# Side-chain swaps in a nanobody against a helicase ATP-binding domain

The target is a helicase ATP-binding domain-containing protein from Pseudomonadota, possibly just one domain of it. The site is a helix and a neighbouring strand near the N-terminus. Nothing here was measured: structures and binding effects alike are computed.

Target sequence: MNRLPIDDVLPALRQALAEHHEAVLEAPPGAGKTTRVPLALLGEPWLAGQSILMLEPRRLAARAAAERLASELGESVGETVGYRIRLDSKVGPQTRIEVVTEGILARRLQDDPALDGVGLVIFDEFHDLLIAHKSSFYCQKITAHPAQPLG

Starting nanobody: QVQLQESGGGLVQAGGSLRLSCAASGQTSSIFFVGWFRQAPGKEREFVALINSSGDSAYYADSVQGRFTISRDNAETTVYLQMNSLKPEDTAVYYCAATVIRYGRIVLRYDYWGQGTQVTVSS

Here is the predicted structure of the unmutated complex.
């Protein structure tokens, strides 16, 4: 696997999430955020086999991200990495990383507010990933984007 | 603004030891992780070690685990890298780098880098 600029911060990301339950990863487009980060976190002990839910703002971006992640594993979409978008989904019983759009996440929260089986939520922003343990997400803080302070 | 200055590099024989220092100045209270990286001629920069703000948690690259120790002096805002059992493969320019807290959150980008210090391990 070729080295990408994001690889320099992956050790710090692992430690931040082990200790503080949330972090912001700031990197330019093309640094490898969406293709490296979910995979780097999948084996973390605190995740305890739970899944990762990654929010992409657009349907095509969600599908493309899932395809890129699955390709990095040498798999097809619907195995370890899947997606759900309106009127189209590819997930399977082995899926540990699920890429979704905001509407799908909102529907999921209505039906399953506890996000059973999810350990980590990632919000993909243009310059940032917002990464939080599911427990930090409970207060819905993740929908308030930190790059645009409410003040 | 944070400034980082490495020191302690030099020439040492294989099997020897060196201790690198990374002294921080400026808005040092915003520093969260300090990491050490190294770059050998013709190779890409690689991660060596990192330490958190309190100094109670450290992580190491596999290639240096058990030989290098990162530590932090909270009173002096200085991070050390103790390098023992040095090998010729450890020859590189060593850099320290820092991430910061912004907007009350840990932002994972190494914003600040030192100038580097040369470590040369001879046979």
């Amino acid at each position: 696997m070729n080295r990408l600029p994001i690889d320099d911060v992956l050790p710090a990301l692992r430690q931040a999430l082990a200790e503080h339950h949330e972090a912001v990863l700031e990197a330019p487009p093309g640094a490898g955020k969406t293709t490296r980060v979910p995979l780097a976190l999948l084996g973390e002990p605190w995740l305890a086999g739970q899944s990762i839910l990654m929010l992409e703002p657009r349907r095509l971006a969600a599908r493309a991200a899932a395809e890129r992640l699955a390709s990095e594993l040498g798999e097809s979409v619907g195995e370890t990495v899947g997606y759900r978008i309106r009127l189209d989904s590819k997930v399977g019983p082995q899926t540990r990383i699920e890429v979704v759009t905001e509407g799908i996440l909102a529907r999921r929260l209505q039906d399953d507010p506890a996000l059973d089986g999810v350990g980590l939520v990632i919000f993909d922003e243009f310059h940032d990933l917002l990464i939080a343990h599911k427990s930090s997400f409970y207060c819905q803080k993740i929908t308030a984007h930190p790059a645009q302070p409410l003040g | 603004q944070v400034q980082l200055q490495e020191s302690g590099g030099g020439l040492v024989q294989a099997g020897g030891s060196l201790r690198l220092s990374c002294a921080a100045s400026g808005q040092t209270s915003s520093i969260f992780f300090v990491g050490w990286f190294r770059q050998a001629p013709g190779k890409e920069r690689e991660f060596v070690a990192l330490i958190n703000s309190s100094g109670d948690s450290a992580y190491y690259a596999d290639s240096v685990q058990g030989r290098f120790t990162i530590s932090r002096d909270n009173a002096e805002t200085t991070v050390y890298l103790q390098m023992n059992s040095l090998k010729p493969e450890d020859t590189a320019v060593y850099y320290c780098a820092a991430t910061v807290i912004r907007y009350g959150r840990i932002v994972l980008r190494y914003d600040y880098w030192g100038q580097g210090t040369q470590v040369t391990v001879s046979s």

Numbering is sequential along each chain, with no antibody scheme. The binder's CDR1, CDR2 and framework cover the target's helix from Asp8 to His20, while CDR3 pairs with the strand at Val24. Each variant is compared with the reference, the best design so far. Swapped residues are always the binder's.

## S57Y/R102A

Ser57 in CDR2 hydrogen-bonds to the target's Gln15 and Glu19, while Arg102 in CDR3 has no steady contact. Predicted affinity is lowered relative to the reference. The variant cannot be placed reliably. Tyrosine may be too long to reproduce serine's bonds, though either swap could be responsible.

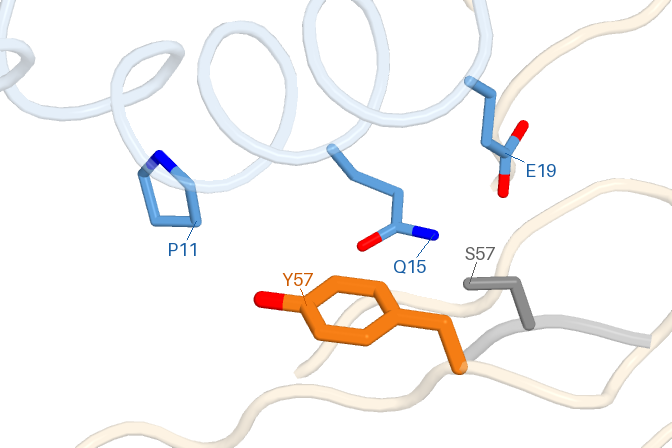
S57Y near the target's Pro11, Gln15 and Glu19, with the old side chain gray, the new one orange and target residues blue. Dashes in these pictures mark polar contacts in a single prediction; the text goes by what most predictions agree on, which may be fewer bonds.

## N52R/I106N

Asn52 in CDR2 hydrogen-bonds to the target's Glu19. Ile106 in CDR3 rests against target Ala16 and His20 and pairs its backbone with Val24. This variant is predicted to be a far weaker binder. Its position is uncertain. Arginine may overshoot the nearby acid, and asparagine gives up a nonpolar surface.

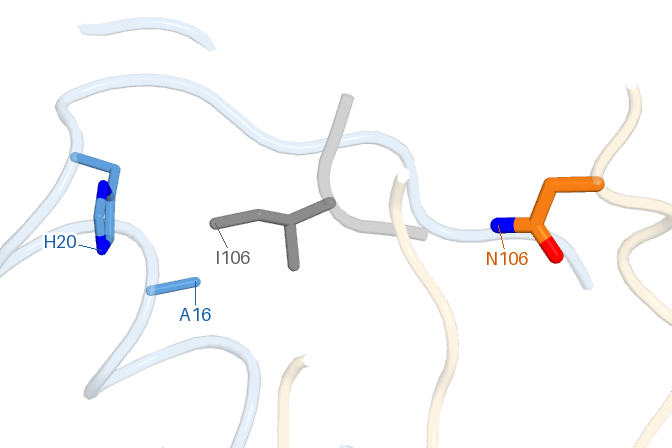
I106N laid onto the earlier pose, beside target Ala16 and His20.

## Y59W/V107F

Tyr59 in CDR2 lies against the target's Pro11 and Gln15, and Val107 in CDR3 against its Glu26. With these swaps, modelled binding is much poorer. No dependable pose emerges, perhaps because one or both larger side chains crowd the interface.

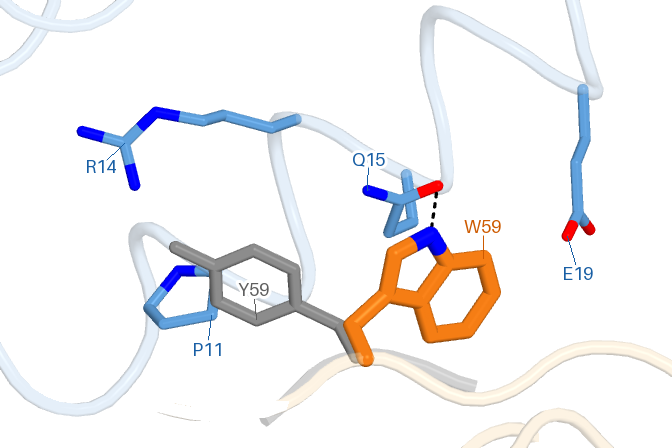
Y59W near target Pro11, Arg14, Gln15 and Glu19.

## R105P/L108F

In CDR3, Arg105 touches the target's Val24. Leu108 nestles among target Ala12, Leu13, Ala16 and Ala23, and also pairs with the Val24 backbone. In silico, affinity declines sharply. The binding mode is unresolved. Proline could distort the pairing segment, and phenylalanine could overfill the pocket between helix and strand.

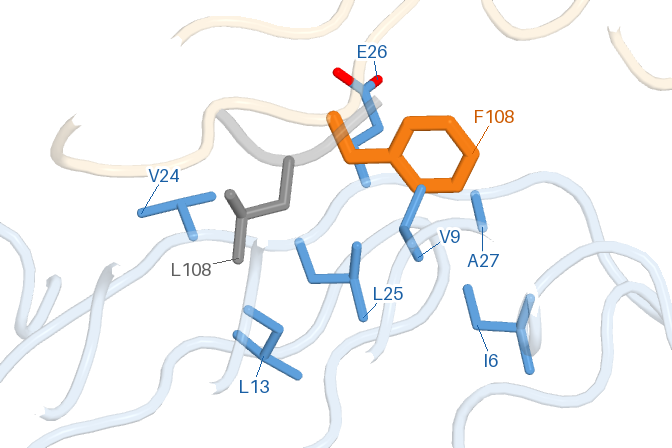
L108F among target Val9, Leu13, Val24 and Leu25.

## Y59F/R109T

Tyr59 contacts the target's Pro11 and Gln15, and Arg109 in CDR3 forms a salt bridge with its Glu26. Predicted binding is essentially unaffected, and the reference stays.

Phe59 keeps only Pro11, and Thr109 hydrogen-bonds to the Glu26 backbone. The binder's Arg105 gains a salt bridge with target Glu22, Ile106 leaves target Ala16, and Asp56 no longer sits close to the like-charged Glu19. Gains and losses may cancel.

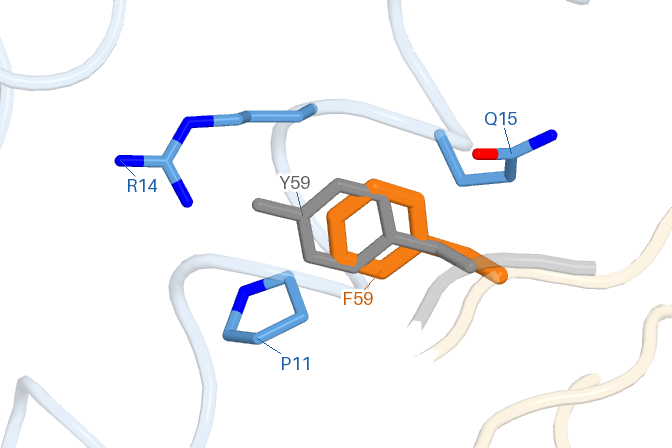
Y59F near target Pro11, Arg14 and Gln15.

## L108N

Leu108 fills the pocket formed by the target's Ala12, Leu13, Ala16 and Ala23. According to the prediction, asparagine makes the binder much worse at holding the target. The model finds no convincing placement. This lone swap isolates the position, and the likely cost is burying an amide among side chains that cannot hydrogen-bond to it.

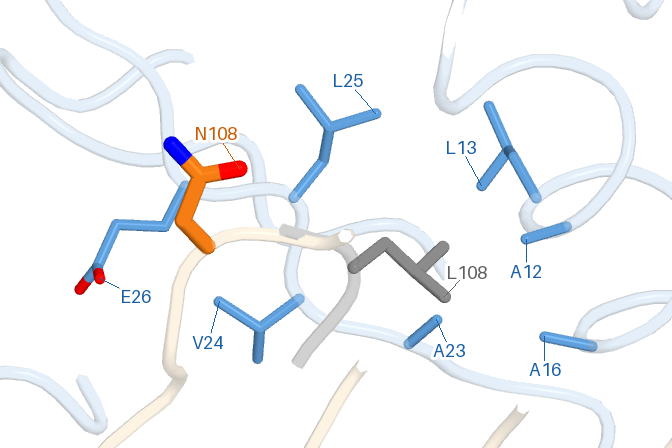
L108N laid onto the earlier pose, near target Ala12, Leu13, Ala16 and Ala23.

## Y103F/R105Y

Tyr103 in CDR3 has no steady contact, and Arg105 touches the target's Val24. Computed affinity is lowered. The pose is too uncertain to explain why, although losing a positive charge near an acidic strand may contribute.

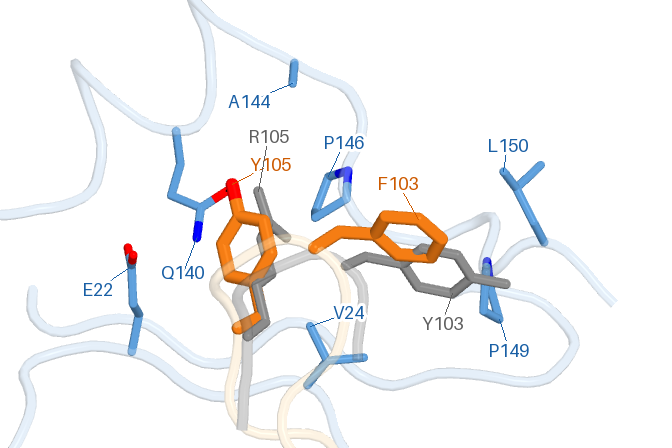
R105Y and Y103F, with target residues including Glu22, Val24 and Pro146.

## A58S/Y110W

Ala58 in CDR2 has no steady contact, while Tyr110 in CDR3 leans on the target's Val9. The variant is a stronger binder in the model and becomes the reference.

Trp110 keeps Val9, adds contact with target Asp8 and hydrogen-bonds to its backbone. Ser58 only grazes target Gln15. Elsewhere, the binder's Asp56 is no longer close to Glu19, and Ile106 loses Ala16. The indole's broad face and NH donor offer the likeliest explanation, though neither swap is tested alone.

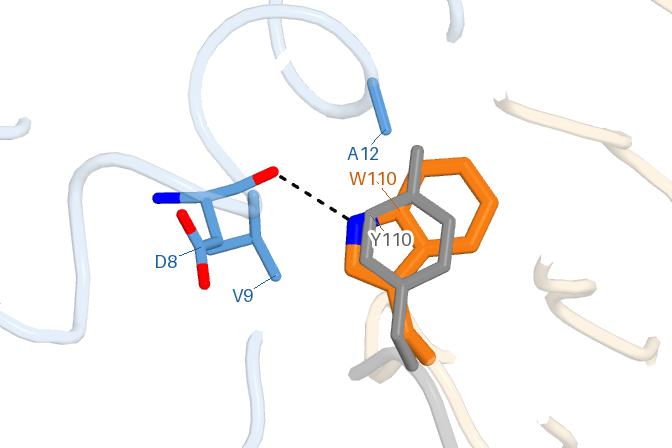
Y110W beside target Asp8, Val9 and Ala12.

## I101R/L108I

Ile101 in CDR3 makes no lasting contact, and Leu108 occupies the pocket between the target's helix and strand. Binding is expected to be better with this pair, and both swaps carry forward.

Ile108 trades target Ala16 for Leu25 while keeping Ala12, Leu13, Ala23 and the Val24 pairing. Arg101 brushes target His20, and Trp110 loses its packing against Asp8. Isoleucine is nonpolar like leucine and favors strand geometry, which may suit this spot, but Arg101 could share the credit.

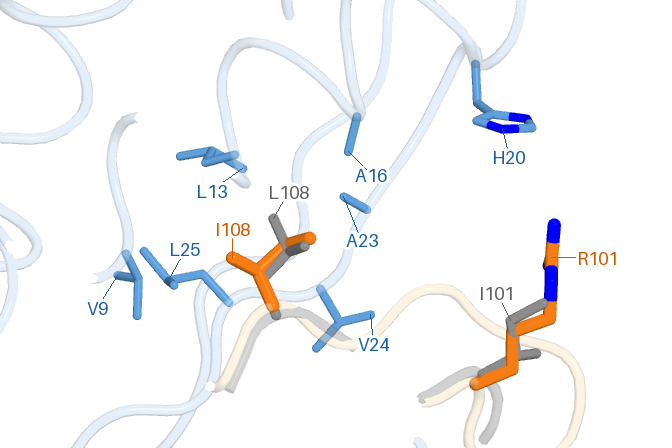
L108I and I101R, with target residues including Leu13, His20, Ala23 and Leu25.

## F32R/S57Y

Phe32 in CDR1 covers the target's Ala16 and His20, and Ser57 bonds to its Gln15 and Glu19. In silico, affinity falls far below the reference. No trustworthy pose results. Arginine may be a poor substitute for the ring. Both variants containing S57Y rank lower, which casts suspicion on that swap without isolating it.

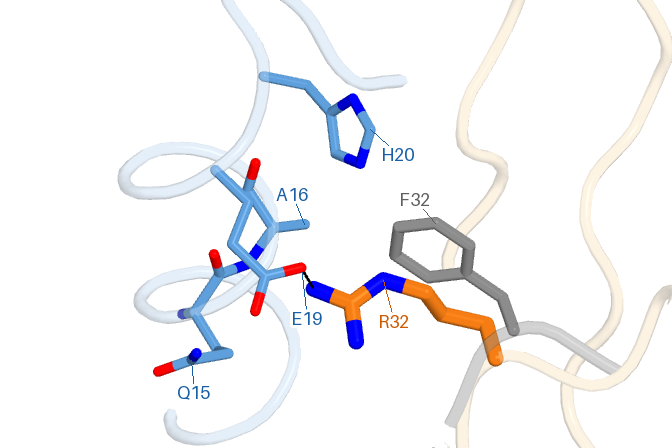
F32R near target Gln15, Ala16, Glu19 and His20.

## D111A

Asp111 in CDR3 has no steady contact with the target. Predicted binding improves, and Ala111 joins the reference.

Alanine makes no steady contact either. However, the binder's Ile108 gains contact with target Val9 and a backbone bond to Glu26, and Arg105 settles against Val24. The effect appears indirect: removing the carboxylate may let the loop seat better or ease repulsion from this acidic site.

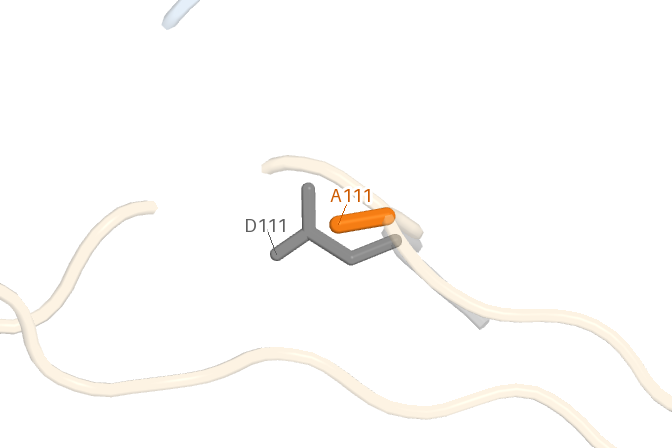
D111A, with no target residue close enough to draw.

## Y59I/R102F

Tyr59 lies against the target's Pro11 and Gln15, and Arg102 by now forms a salt bridge with its Glu26. The prediction makes this variant worse at holding the target. Ile59 keeps both partners, but Phe102 has no steady contact. The lost charge pair is the more visible suspect.

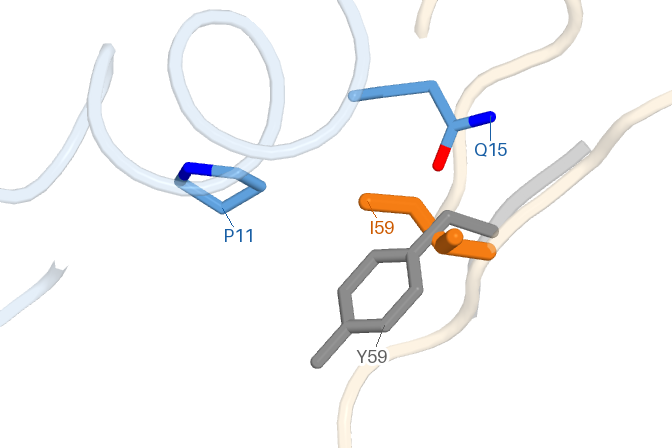
Y59I beside target Pro11 and Gln15.

## F33M/I106T

Phe33 in CDR1 covers the target's Ala12, Gln15 and Ala16. Ile106 touches its His20 and pairs with Val24. Modelled affinity is greatly lowered.

Met33 keeps the same partners, while Thr106 retains the pairing but loses His20. The binder's Ile108 gains Ala16 yet loses its backbone bond to Glu26. Ser57 also lets go of target Glu19, and Tyr59 of Gln15. As with asparagine, a polar residue at 106 may loosen the fit, though methionine's flexibility could matter too.

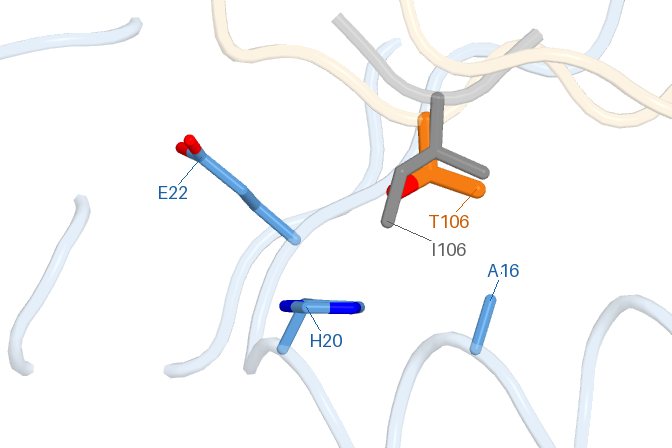
I106T near target Ala16, His20 and Glu22.

## S58L/V107A

Ser58 skims the target's Gln15, and Val107 rests on its Glu26. This variant is predicted to be a weaker binder. Leu58 still hardly reaches Gln15, although Ser57 gains packing against target Glu19. Ala107 makes only glancing contact with Val24 and Glu26, so it probably covers too little of the strand.

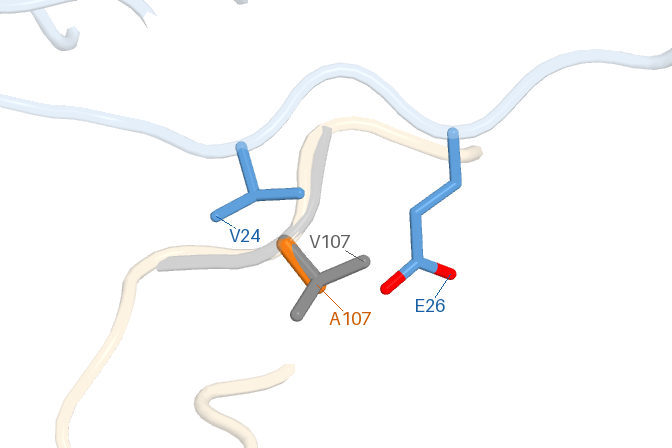
V107A beside target Val24 and Glu26.

## G55S

Gly55 in CDR2 has no steady contact. With serine here, binding is likely to be comparable, and the reference is kept. Ser55 just reaches the target's Glu19, while Ser57 loses its bond to Gln15, suggesting little net gain.

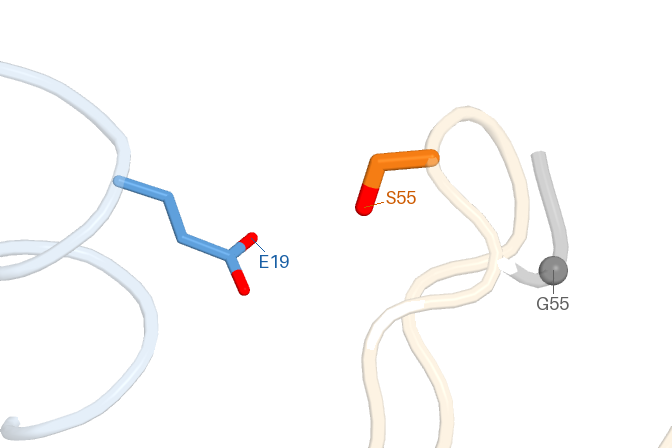
G55S near target Glu19, with the old binder laid onto the new pose.

## G55S/T99S/V107I

Gly55 and CDR3's Thr99 lack steady contacts, and Val107 touches the target's Glu26. In silico, affinity improves over the reference, and all three swaps are kept.

Ser55 hydrogen-bonds to target Glu19, Ile107 spans Val24 and Glu26, and Ser99 remains without a steady partner. Target Gln15 gains a hydrogen bond and packing from Asn52, while losing Ser57 and Tyr59. Since G55S alone is neutral, the gain seems to need at least one other swap, plausibly the modestly larger Ile107.

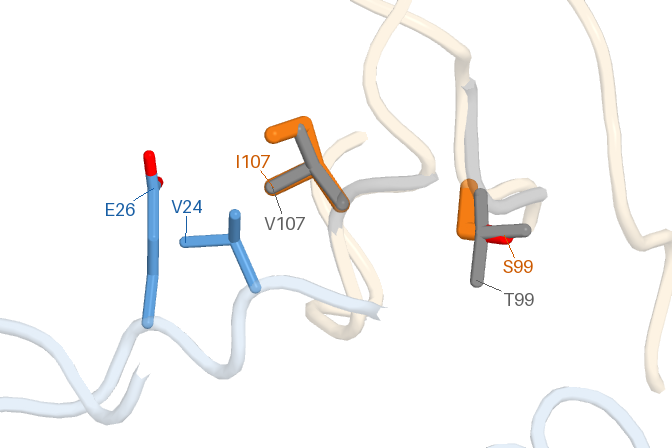
V107I and T99S, with target Val24 and Glu26.

## What this target asks of a binder

The best design carries G55S/A58S/T99S/I101R/V107I/L108I/Y110W/D111A. It is predicted to bind far better than the start, with a confidently modelled interface.

Final nanobody: QVQLQESGGGLVQAGGSLRLSCAASGQTSSIFFVGWFRQAPGKEREFVALINSSSDSSYYADSVQGRFTISRDNAETTVYLQMNSLKPEDTAVYYCAASVRRYGRIIIRWAYWGQGTQVTVSS

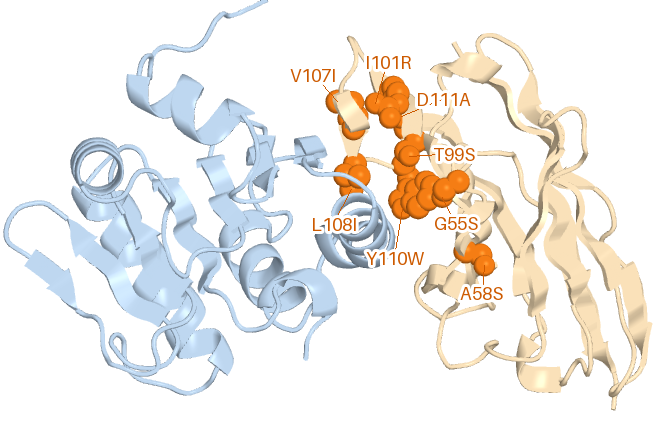
The final complex, with the target pale blue, the binder pale orange and side chains that differ from the start as orange spheres.

The predictions favor a CDR3 that pairs with the target's Val24 and Glu26 backbone and carries branched, nonpolar side chains at 106 to 108. Position 108 has the most direct evidence, with isoleucine or leucine filling the pocket beside target Leu13. Tryptophan at 110 suits target Asp8 and Val9, and alanine is preferred to aspartate at 111.

Along the helix, the favored design keeps Phe32, Phe33, Phe47, Leu50 and Tyr59 over the target's Pro11, Ala12, Ala16 and His20. Small polar Asn52, Ser55 and Ser57 bond to target Glu19. The binder's Arg102 and Arg109 meet target Glu26, and its framework Arg45 and Glu44 meet Asp8 and Arg3, respectively.

The clearest thing to avoid is asparagine at 108. On evidence from combined swaps only, the predictions also disfavor polar residues at 106, alanine at 107, loss of Arg102, and aromatics at 57, 107 or 108.